The target is a UspA domain-containing protein from Methanomicrobiales.

Target sequence: MYKRILIGVDGSPESMKALRDAVRLAKLLNATLDLLFVIPPRIYAQCAEQDIVVHEKNGSATHTSLLQMEENELFDSIRAVTKEEGYEVAIHTRVGDAVEGLIEFSQSHGNDLIVVGSSGKGMAGRLILGSVSTGVVHQSQVTVLVVKPE

Starting minibinder sequence: HRPYSRGERYTLIFFFKQLLRKAYGDEERQRRILKKLFLIIAEEYPVDSEELTRKQAERLRRAKTKEEYLEAVDEVAEEAHRIYEEMEEKARQ

Co-folded model of the target and the binder:
Amino acid sequence: MYKRILIGVDGSPESMKALRDAVRLAKLLNATLDLLFVIPPRIYAQCAEQDIVVHEKNGSATHTSLLQMEENELFDSIRAVTKEEGYEVAIHTRVGDAVEGLIEFSQSHGNDLIVVGSSGKGMAGRLILGSVSTGVVHQSQVTVLVVKPE
Amino acid sequence: HRPYSRGERYTLIFFFKQLLRKAYGDEERQRRILKKLFLIIAEEYPVDSEELTRKQAERLRRAKTKEEYLEAVDEVAEEAHRIYEEMEEKARQ
């Protein structure tokens, strides 16, 4: 069964629900769980001019500075979910396109399941697949679980 | 210039919220951060970014403790989300 699960998070309520489901699933399966927070380049550019983040040659030093600033505060909502379940998750960040980031991460880390949220509700409460979930479903070579909103 | 997606907006507001949290006690930095946030929103939707900046800066200034300040920062983030939701709804009409 699945042994290495990847969860993609962007801070939306849909992605947080997907995180909760992924943590619970990883516990049930005795699987590892990797979390990837992909920062869109346009958002990274807006934030890099201030007190937060400059891209670094090793790919993580500036994100570490932002995380070091108040790392627990920056990802407090994520850590609250994992702490509540008693399950530790490695949080990774990347700057780039979310679909490409999730696919490339899964290939390089050997994840055999990718979990993503939907884009929320459309008209009349129908589920709408967003660009990330649609793109990951189309491009992934491993199983994708799309978590419906509540 | 395409509009930010829903996910991009959540990430944007998440990071500006963290910037404001760091700016406790620094009113000039607070104003600069708020101005940038509302100018970004104003690029997509017809909002008065100067009025929004002034109003939200006053909300932050009213806080007497760090706890009240952090709550006010949460309220700024909620307001930014409401603006996006209202303007998206109007654009669909």
């Amino acid at each position: 069964m699945y042994k290495r699960i990847l969860i993609g998070v962007d801070g939306s309520p849909e992605s947080m629900k997907a995180l909760r489901d992924a943590v619970r699933l990883a516990k049930l399966l005795n699987a590892t769980l990797d979390l990837l927070f992909v920062i869109p380049p346009r958002i990274y550019a807006q934030c890099a001019e201030q007190d937060i983040v400059v891209h670094e040659k090793n790919g993580s030093a500036t994100h570490t500075s932002l995380l070091q600033m108040e790392e627990n505060e920056l990802f407090d909502s994520i850590r609250a979910v994992t702490k509540e379940e008693g399950y530790e998750v490695a949080i990774h960040t990347r700057v780039g396109d979310a679909v490409e980031g999730l696919i490339e991460f899964s290939q390089s880390h050997g994840n055999d399941l990718i979990v993503v949220g939907s884009s929320g509700k459309g008209m009349a409460g129908r589920l709408i697949l967003g660009s990330v979930s649609t793109g990951v479903v189309h491009q992934s070579q491993v199983t994708v679980l799309v978590v419906k909103p509540e | 210039h395409r509009p930010y997606s829903r996910g991009e907006r959540y990430t944007l507001i998440f990071f500006f919220k963290q910037l404001l949290r760091k700016a406790y006690g620094d009113e000039e930095r607070q104003r600069r951060i708020l101005k940038k946030l509302f100018l970004i929103i104003a690029e997509e939707y017809p909002v008065d970014s100067e009025e929004l900046t002034r109003k939200q800066a006053e909300r932050l200034r009213r806080a007497k403790t760090k706890e009240e300040y952090l709550e006010a920062v949460d309220e700024v983030a909620e307001e930014a989300h409401r603006i996006y939701e209202e303007m998206e709804e109007k654009a669909r009409q």

All structures and binding outcomes here come from computed predictions, and none is measured.

## Design 1: Ser5 and Phe15

Problem: Binder Ser5 has no lasting contact, while Phe15 rests against target Phe37, Ile39, Ile43, Cys47, Leu66 and Leu74. Is binding predicted to improve with asparagine in place of Ser5 and leucine in place of Phe15?

Solution: Yes, it improves, and this design becomes the reference. Asn5 stays free, and Leu15 keeps target Phe37, Ile39 and Cys47. Binder Thr11 and Lys22 gain hydrogen bonds to the target backbone, so the helix may sit better, though neither swap is tested alone.

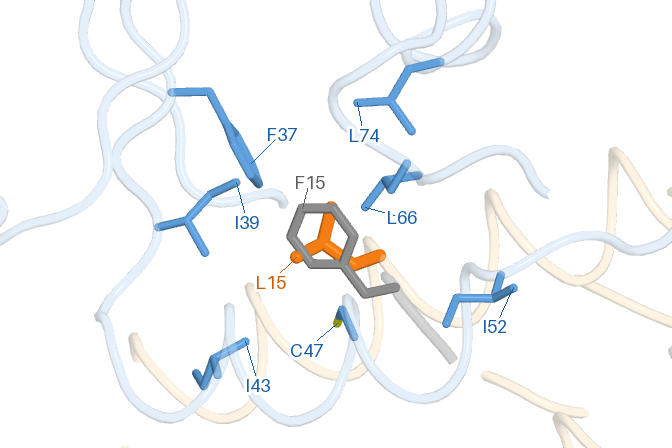
Leucine (orange) in place of Phe15 (gray), with target residues in blue, including Phe37, Ile39 and Cys47. In every panel, a dashed line is a polar contact in that particular model; only those that persist from model to model count as bonds in the text.

## Design 2: Tyr4 and Ile40

Problem: Binder Tyr4 lies against target Arg42 and Ile43, and Ile40 against target Gln46. Would isoleucine in place of Tyr4 and serine in place of Ile40 tighten or loosen the predicted grip?

Solution: Neither, likely, so the reference stays. Ile4 only grazes target Arg42, while Ser40 hydrogen-bonds to target Gln46, perhaps offsetting the lost packing.

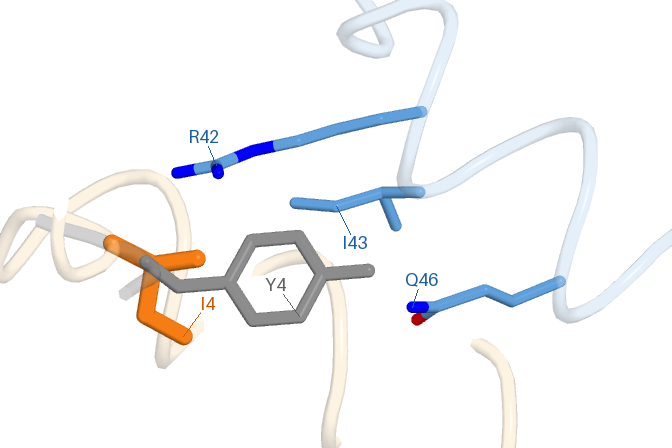
Isoleucine in place of Tyr4, with target Arg42, Ile43 and Gln46.

## Design 3: Lys36 and Glu88

Problem: Binder Lys36, in the second helix, forms a salt bridge with target Glu49 and touches Gln46 and Gln50; Glu88 has no steady partner. Is there any predicted benefit from serine in place of Lys36 and glutamine in place of Glu88?

Solution: No benefit, no harm, and neither swap is kept. Ser36 retains only target Gln50 and Gln88 stays free, suggesting that the salt bridge is dispensable.

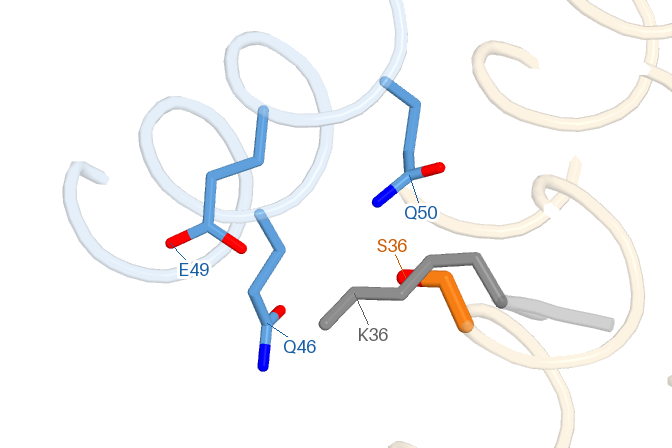
Serine in place of Lys36, with target Gln46, Glu49 and Gln50.

## Design 4: Tyr4 and Lys22

Problem: Binder Tyr4 contacts target Arg42 and Ile43, while Lys22 bonds to the backbone of target Glu73 and pairs with Asp76. Do glutamine in place of Tyr4 and tyrosine in place of Lys22 sacrifice predicted binding strength?

Solution: Yes, strength is sacrificed, and both are dropped. The binder shifts, with Gln4 hydrogen-bonding to target Arg42 and Tyr22 meeting target Val54 and Met69. Losing a positive charge beside acidic residues may contribute.

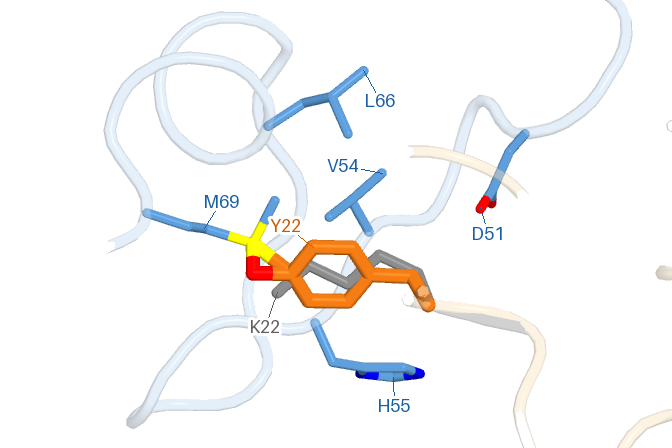
Tyrosine in place of Lys22, with target Val54 and Met69 and the old binder overlaid on the new pose.

## Design 5: Arg2 and Arg21

Problem: Binder Arg2 makes a backbone hydrogen bond with target Arg42 despite their like charges, and Arg21 brushes target Asp76. In the model, do aspartate in place of Arg2 and asparagine in place of Arg21 tighten or loosen the complex?

Solution: Neither; the modelled complex holds about as well, and the reference stands. Asp2 keeps the backbone bond and Asn21 has no steady contact. The like charges are gone, but so is binder Glu8's salt bridge to target Arg42, possibly an even trade.

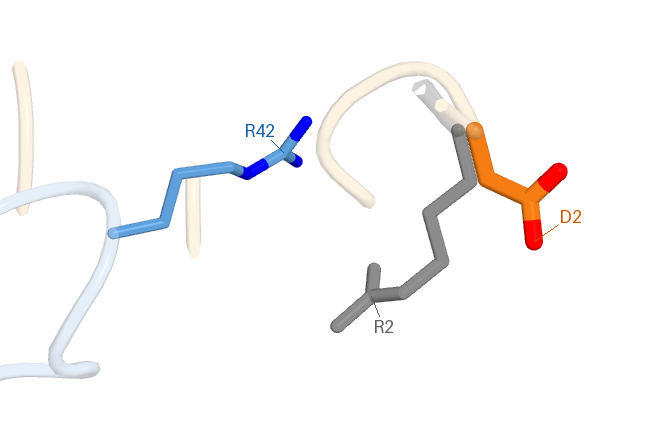
Aspartate in place of Arg2, with target Arg42.

## Design 6: Leu15 and Arg21

Problem: Binder Leu15 sits against target Phe37, Ile39 and Cys47, and Arg21 skims target Asp76. Is the binder predicted to bind better with tyrosine in place of Leu15 and glutamate in place of Arg21?

Solution: No, about the same, leaving the reference unchanged. Tyr15 adds target Leu67 and Leu74, while Glu21 grazes target Ser77. The patch evidently accepts a ring, so size alone is unlikely to explain design 1.

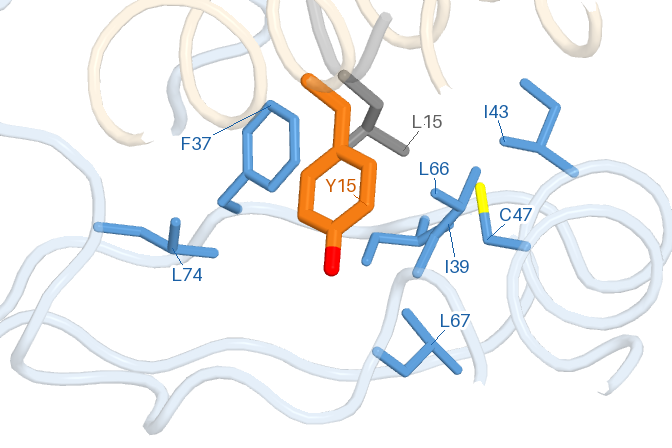
Tyrosine in place of Leu15, with target Phe37, Ile39, Cys47, Leu67 and Leu74.

## Design 7: Arg2 and Arg29

Problem: Binder Arg2 bonds to target Arg42 through the backbone, and Arg29 has no lasting partner. Would lysine in place of each tighten or loosen the modelled grip?

Solution: Probably neither, and the reference remains. Lys2 preserves the bond, which seems indifferent to the side chain. Lys29 gains a salt bridge with target Asp51, to no evident advantage.

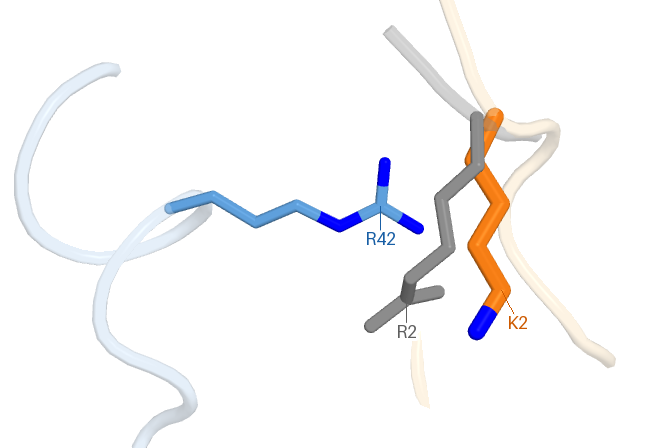
Lysine in place of Arg2, with target Arg42.

## Design 8: Arg29 and Ile40

Problem: In the binder's second helix, Arg29 is unengaged and Ile40 leans on target Gln46. Is any benefit expected from isoleucine in place of Arg29 and proline in place of Ile40?

Solution: Neither benefit nor harm, so both are set aside. Ile29 reaches target Val53, while Pro40 hardly meets Gln46. Even helix-disrupting proline is tolerated, suggesting that these positions contribute little.

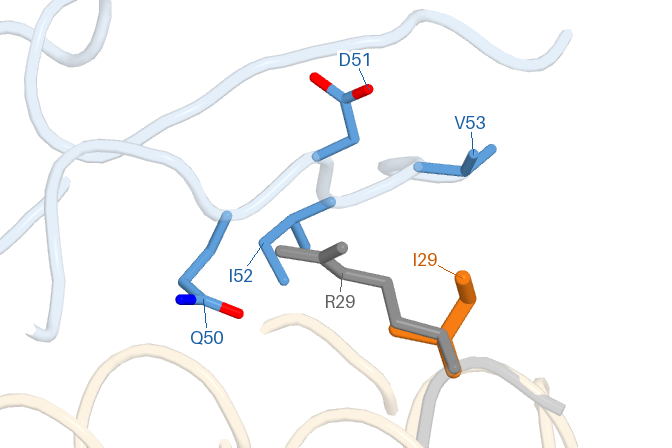
Isoleucine in place of Arg29, with target Asp51 and Val53.

## Design 9: Glu8 and Leu19

Problem: Binder Glu8 touches target Pro40 and Ile43 and pairs with Arg42, while Leu19 just reaches target Leu66. Do glutamine in place of Glu8 and tryptophan in place of Leu19 sacrifice predicted strength?

Solution: No, strength improves, making this the reference. Gln8 loses the salt bridge, but binder Glu44 forms one with target Arg42. Trp19 settles against target Cys47 and Leu74, which may add hydrophobic burial, although either swap could be responsible.

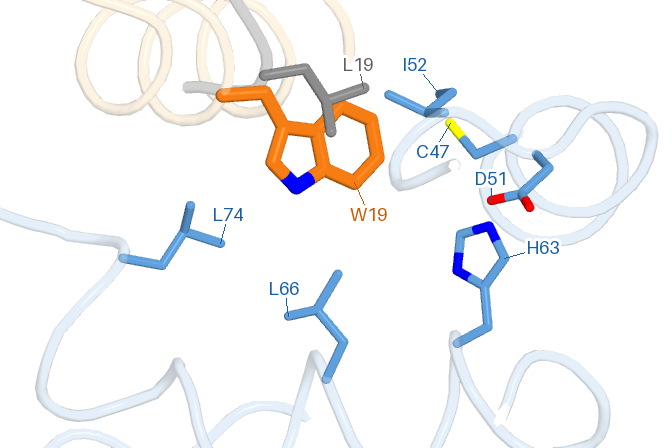
Tryptophan in place of Leu19, with target Cys47, Leu66 and Leu74.

## Design 10: Phe14 and Trp19

Problem: Binder Phe14 contacts target Gly11, Phe37, Phe75 and Ile78, and Trp19 contacts target Cys47 and Leu74. In the model, do isoleucine in place of Phe14 and leucine in place of Trp19 tighten or loosen the complex?

Solution: They tighten it, and both pass into the reference. The binder shifts, setting Ile14 against target Gly11 and Leu74, and Leu19 against target Cys47, Gln50, Asp51 and Leu66. Binder Lys17 gains a salt bridge with target Glu73. Smaller side chains may let the first helix seat better.

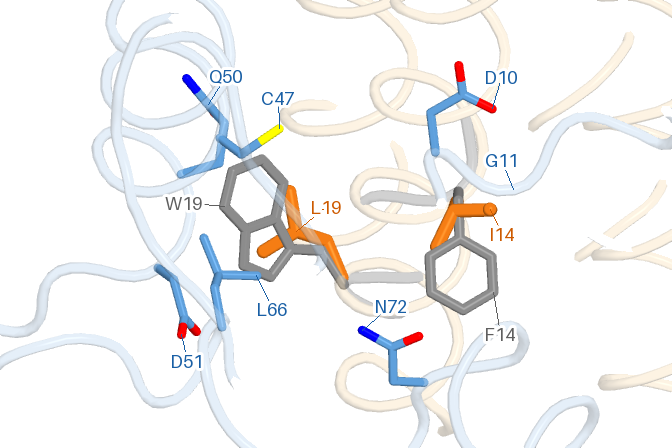
Leucine in place of Trp19 and isoleucine in place of Phe14, with target Gly11, Cys47 and Leu66 and the old binder overlaid on the new pose.

## Design 11: Gln18 and Lys36

Problem: Binder Gln18 hydrogen-bonds to target Asn72 and the backbone of Gln68 and Glu70, while Lys36 pairs with target Glu49. Is binding predicted to improve with glutamate in place of Gln18 and arginine in place of Lys36?

Solution: No, it worsens, and the reference stays. Glu18 touches target Met69 and Asn72 without those bonds, and Arg36 loses the salt bridge. That bridge appears dispensable in design 3, so the likelier cause is glutamate, which cannot donate hydrogen bonds and brings negative charge to an acidic loop.

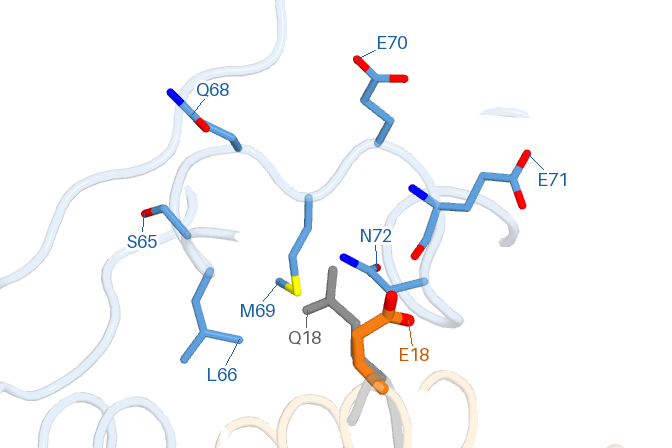
Glutamate in place of Gln18, with the target loop from Gln68 to Asn72.

## Design 12: Tyr4 and Gln18

Problem: Binder Tyr4 now hydrogen-bonds to target Arg42 and Gln46, and Gln18 to the target's Gln68–Asn72 loop. Would methionine in place of Tyr4 and phenylalanine in place of Gln18 tighten or loosen the predicted grip?

Solution: Loosen it, so neither is kept. Met4 touches only target Ile43, and Phe18 rests on target Leu66 and Met69. Nonpolar contact apparently fails to replace the hydrogen bonds.

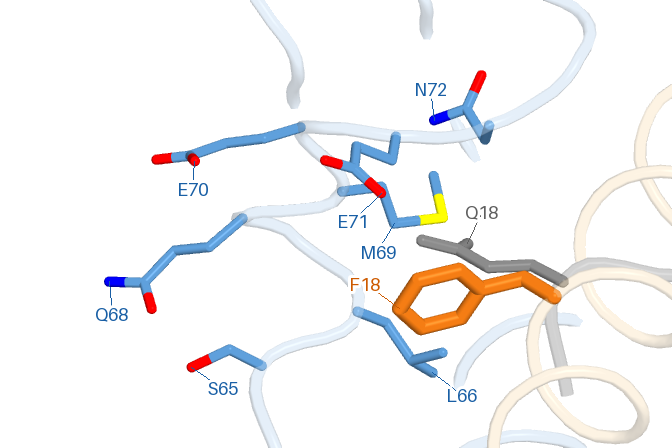
Phenylalanine in place of Gln18, with target Leu66, Met69 and Asn72.

## Design 13: Arg6 and Leu19

Problem: Binder Arg6 pairs with target Glu14, and Leu19 nestles among target Cys47, Gln50, Asp51 and Leu66. Is there any predicted benefit from glutamate in place of each?

Solution: None; the pair is a liability and is discarded. Glu6 bonds to the backbone of target Gly120 but faces Glu14's like charge. Glu19 lies against hydrophobic target Ile52 and Leu66. Either mismatch could explain the loss.

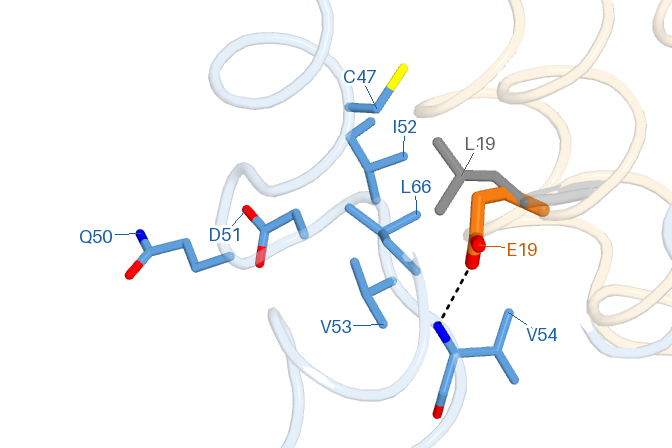
Glutamate in place of Leu19, with target Cys47, Asp51, Ile52 and Leu66.

## Design 14: Tyr4 and Leu12

Problem: Binder Tyr4 bonds to target Arg42 and Gln46 and, like Leu12, touches target Ile43. Do aspartate in place of Tyr4 and phenylalanine in place of Leu12 cost predicted strength?

Solution: Yes, strength falls, and the reference holds. Asp4 bonds to target Ser119 instead, while Phe12 keeps Ile43. Giving up tyrosine's contacts may matter, but the ring at position 12 could too.

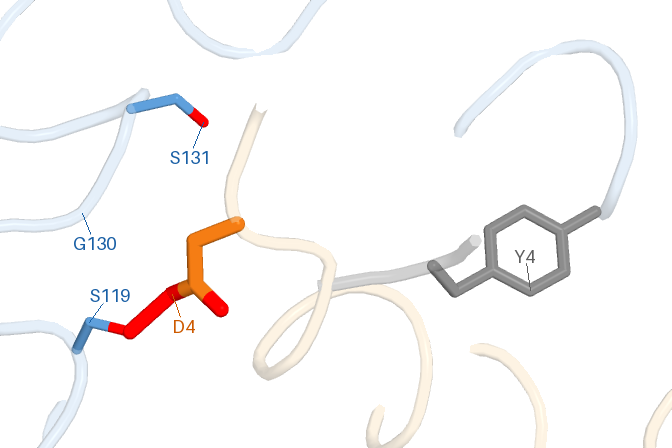
Aspartate in place of Tyr4, with target Ser119 and Ser131 and the old binder overlaid on the new pose.

## Design 15: Leu12 and Phe16

Problem: Binder Leu12 rests on target Ile43, and Phe16 on target Cys47. In the model, do phenylalanine in place of Leu12 and alanine in place of Phe16 tighten or loosen the complex?

Solution: They loosen it and are not carried forward. Phe12 spans target Ile43 and Cys47, while Ala16 loses contact. The new ring may be a poor substitute for the one removed.

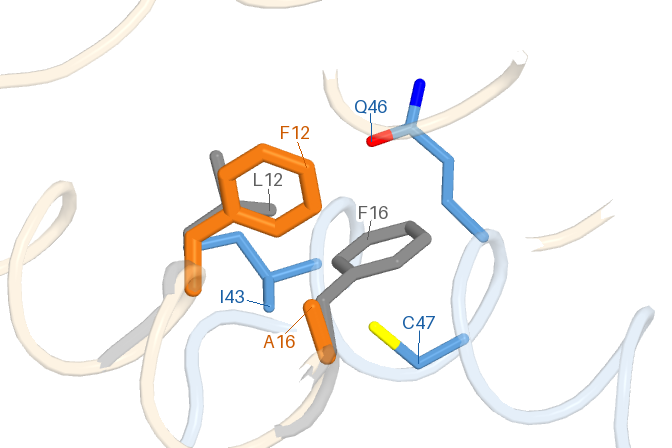
Phenylalanine in place of Leu12 and alanine in place of Phe16, with target Ile43, Gln46 and Cys47.

## Design 16: Gln18 and Ile33

Problem: Binder Gln18 bonds to the target's Gln68–Asn72 loop, and Ile33 grazes target Gln50. Is the binder predicted to bind better with tryptophan in place of Gln18 and leucine in place of Ile33?

Solution: No, worse, and both are dropped. Leu33 meets target Gln50 more fully, and Trp18 lies against target Leu66, Met69 and Asn72. Glutamine's hydrogen bonds disappear again, the probable cause.

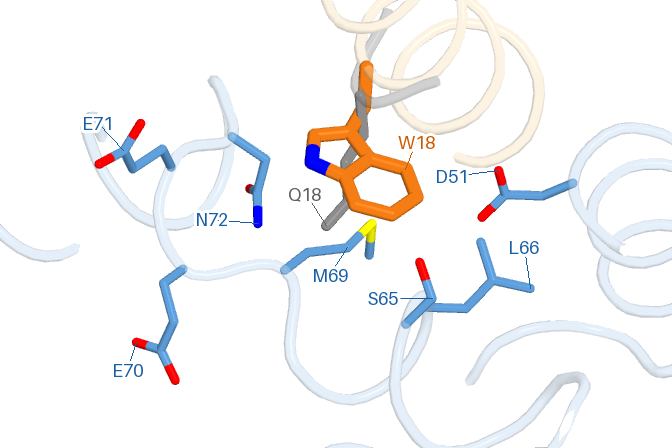
Tryptophan in place of Gln18, with target Leu66, Met69 and Asn72.

## What the target wants

Design 10 is the best overall, with a confidently modelled interface and far better predicted binding than the start. It carries Asn5, Gln8, Ile14 and Leu15.

Final sequence: HRPYNRGQRYTLIILFKQLLRKAYGDEERQRRILKKLFLIIAEEYPVDSEELTRKQAERLRRAKTKEEYLEAVDEVAEEAHRIYEEMEEKARQ

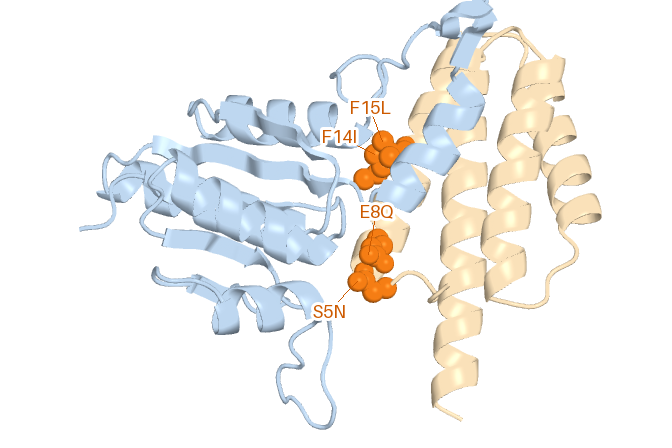
The final complex, with the target pale blue, the binder pale orange and side chains that differ from the start as orange spheres.

The predictions favor a first helix with a hydrophobic face: medium-sized aliphatic residues at binder positions 12, 14, 15 and 19, plus Phe16, covering target Ile39, Ile43, Cys47, Leu66 and Leu74. Rings are not excluded, since Tyr15 is tolerated and Trp19 accompanies a gain.

Around this face they favor hydrogen bonds from binder Thr11 to target Asp10, from Tyr4 to target Arg42 and Gln46, and especially from Gln18 to the Gln68–Asn72 loop. Binder Arg6, Lys17 and Lys22 complement the target's acidic residues, while positions 2, 29, 36 and 40 look permissive in the earlier pose.

Because swaps come in pairs, individual blame is uncertain, but the predictions argue against glutamate at binder positions 6, 18 and 19, aromatic rings at 12, 18 and 22, alanine at 16, and giving up Tyr4 once its hydrogen bonds have formed.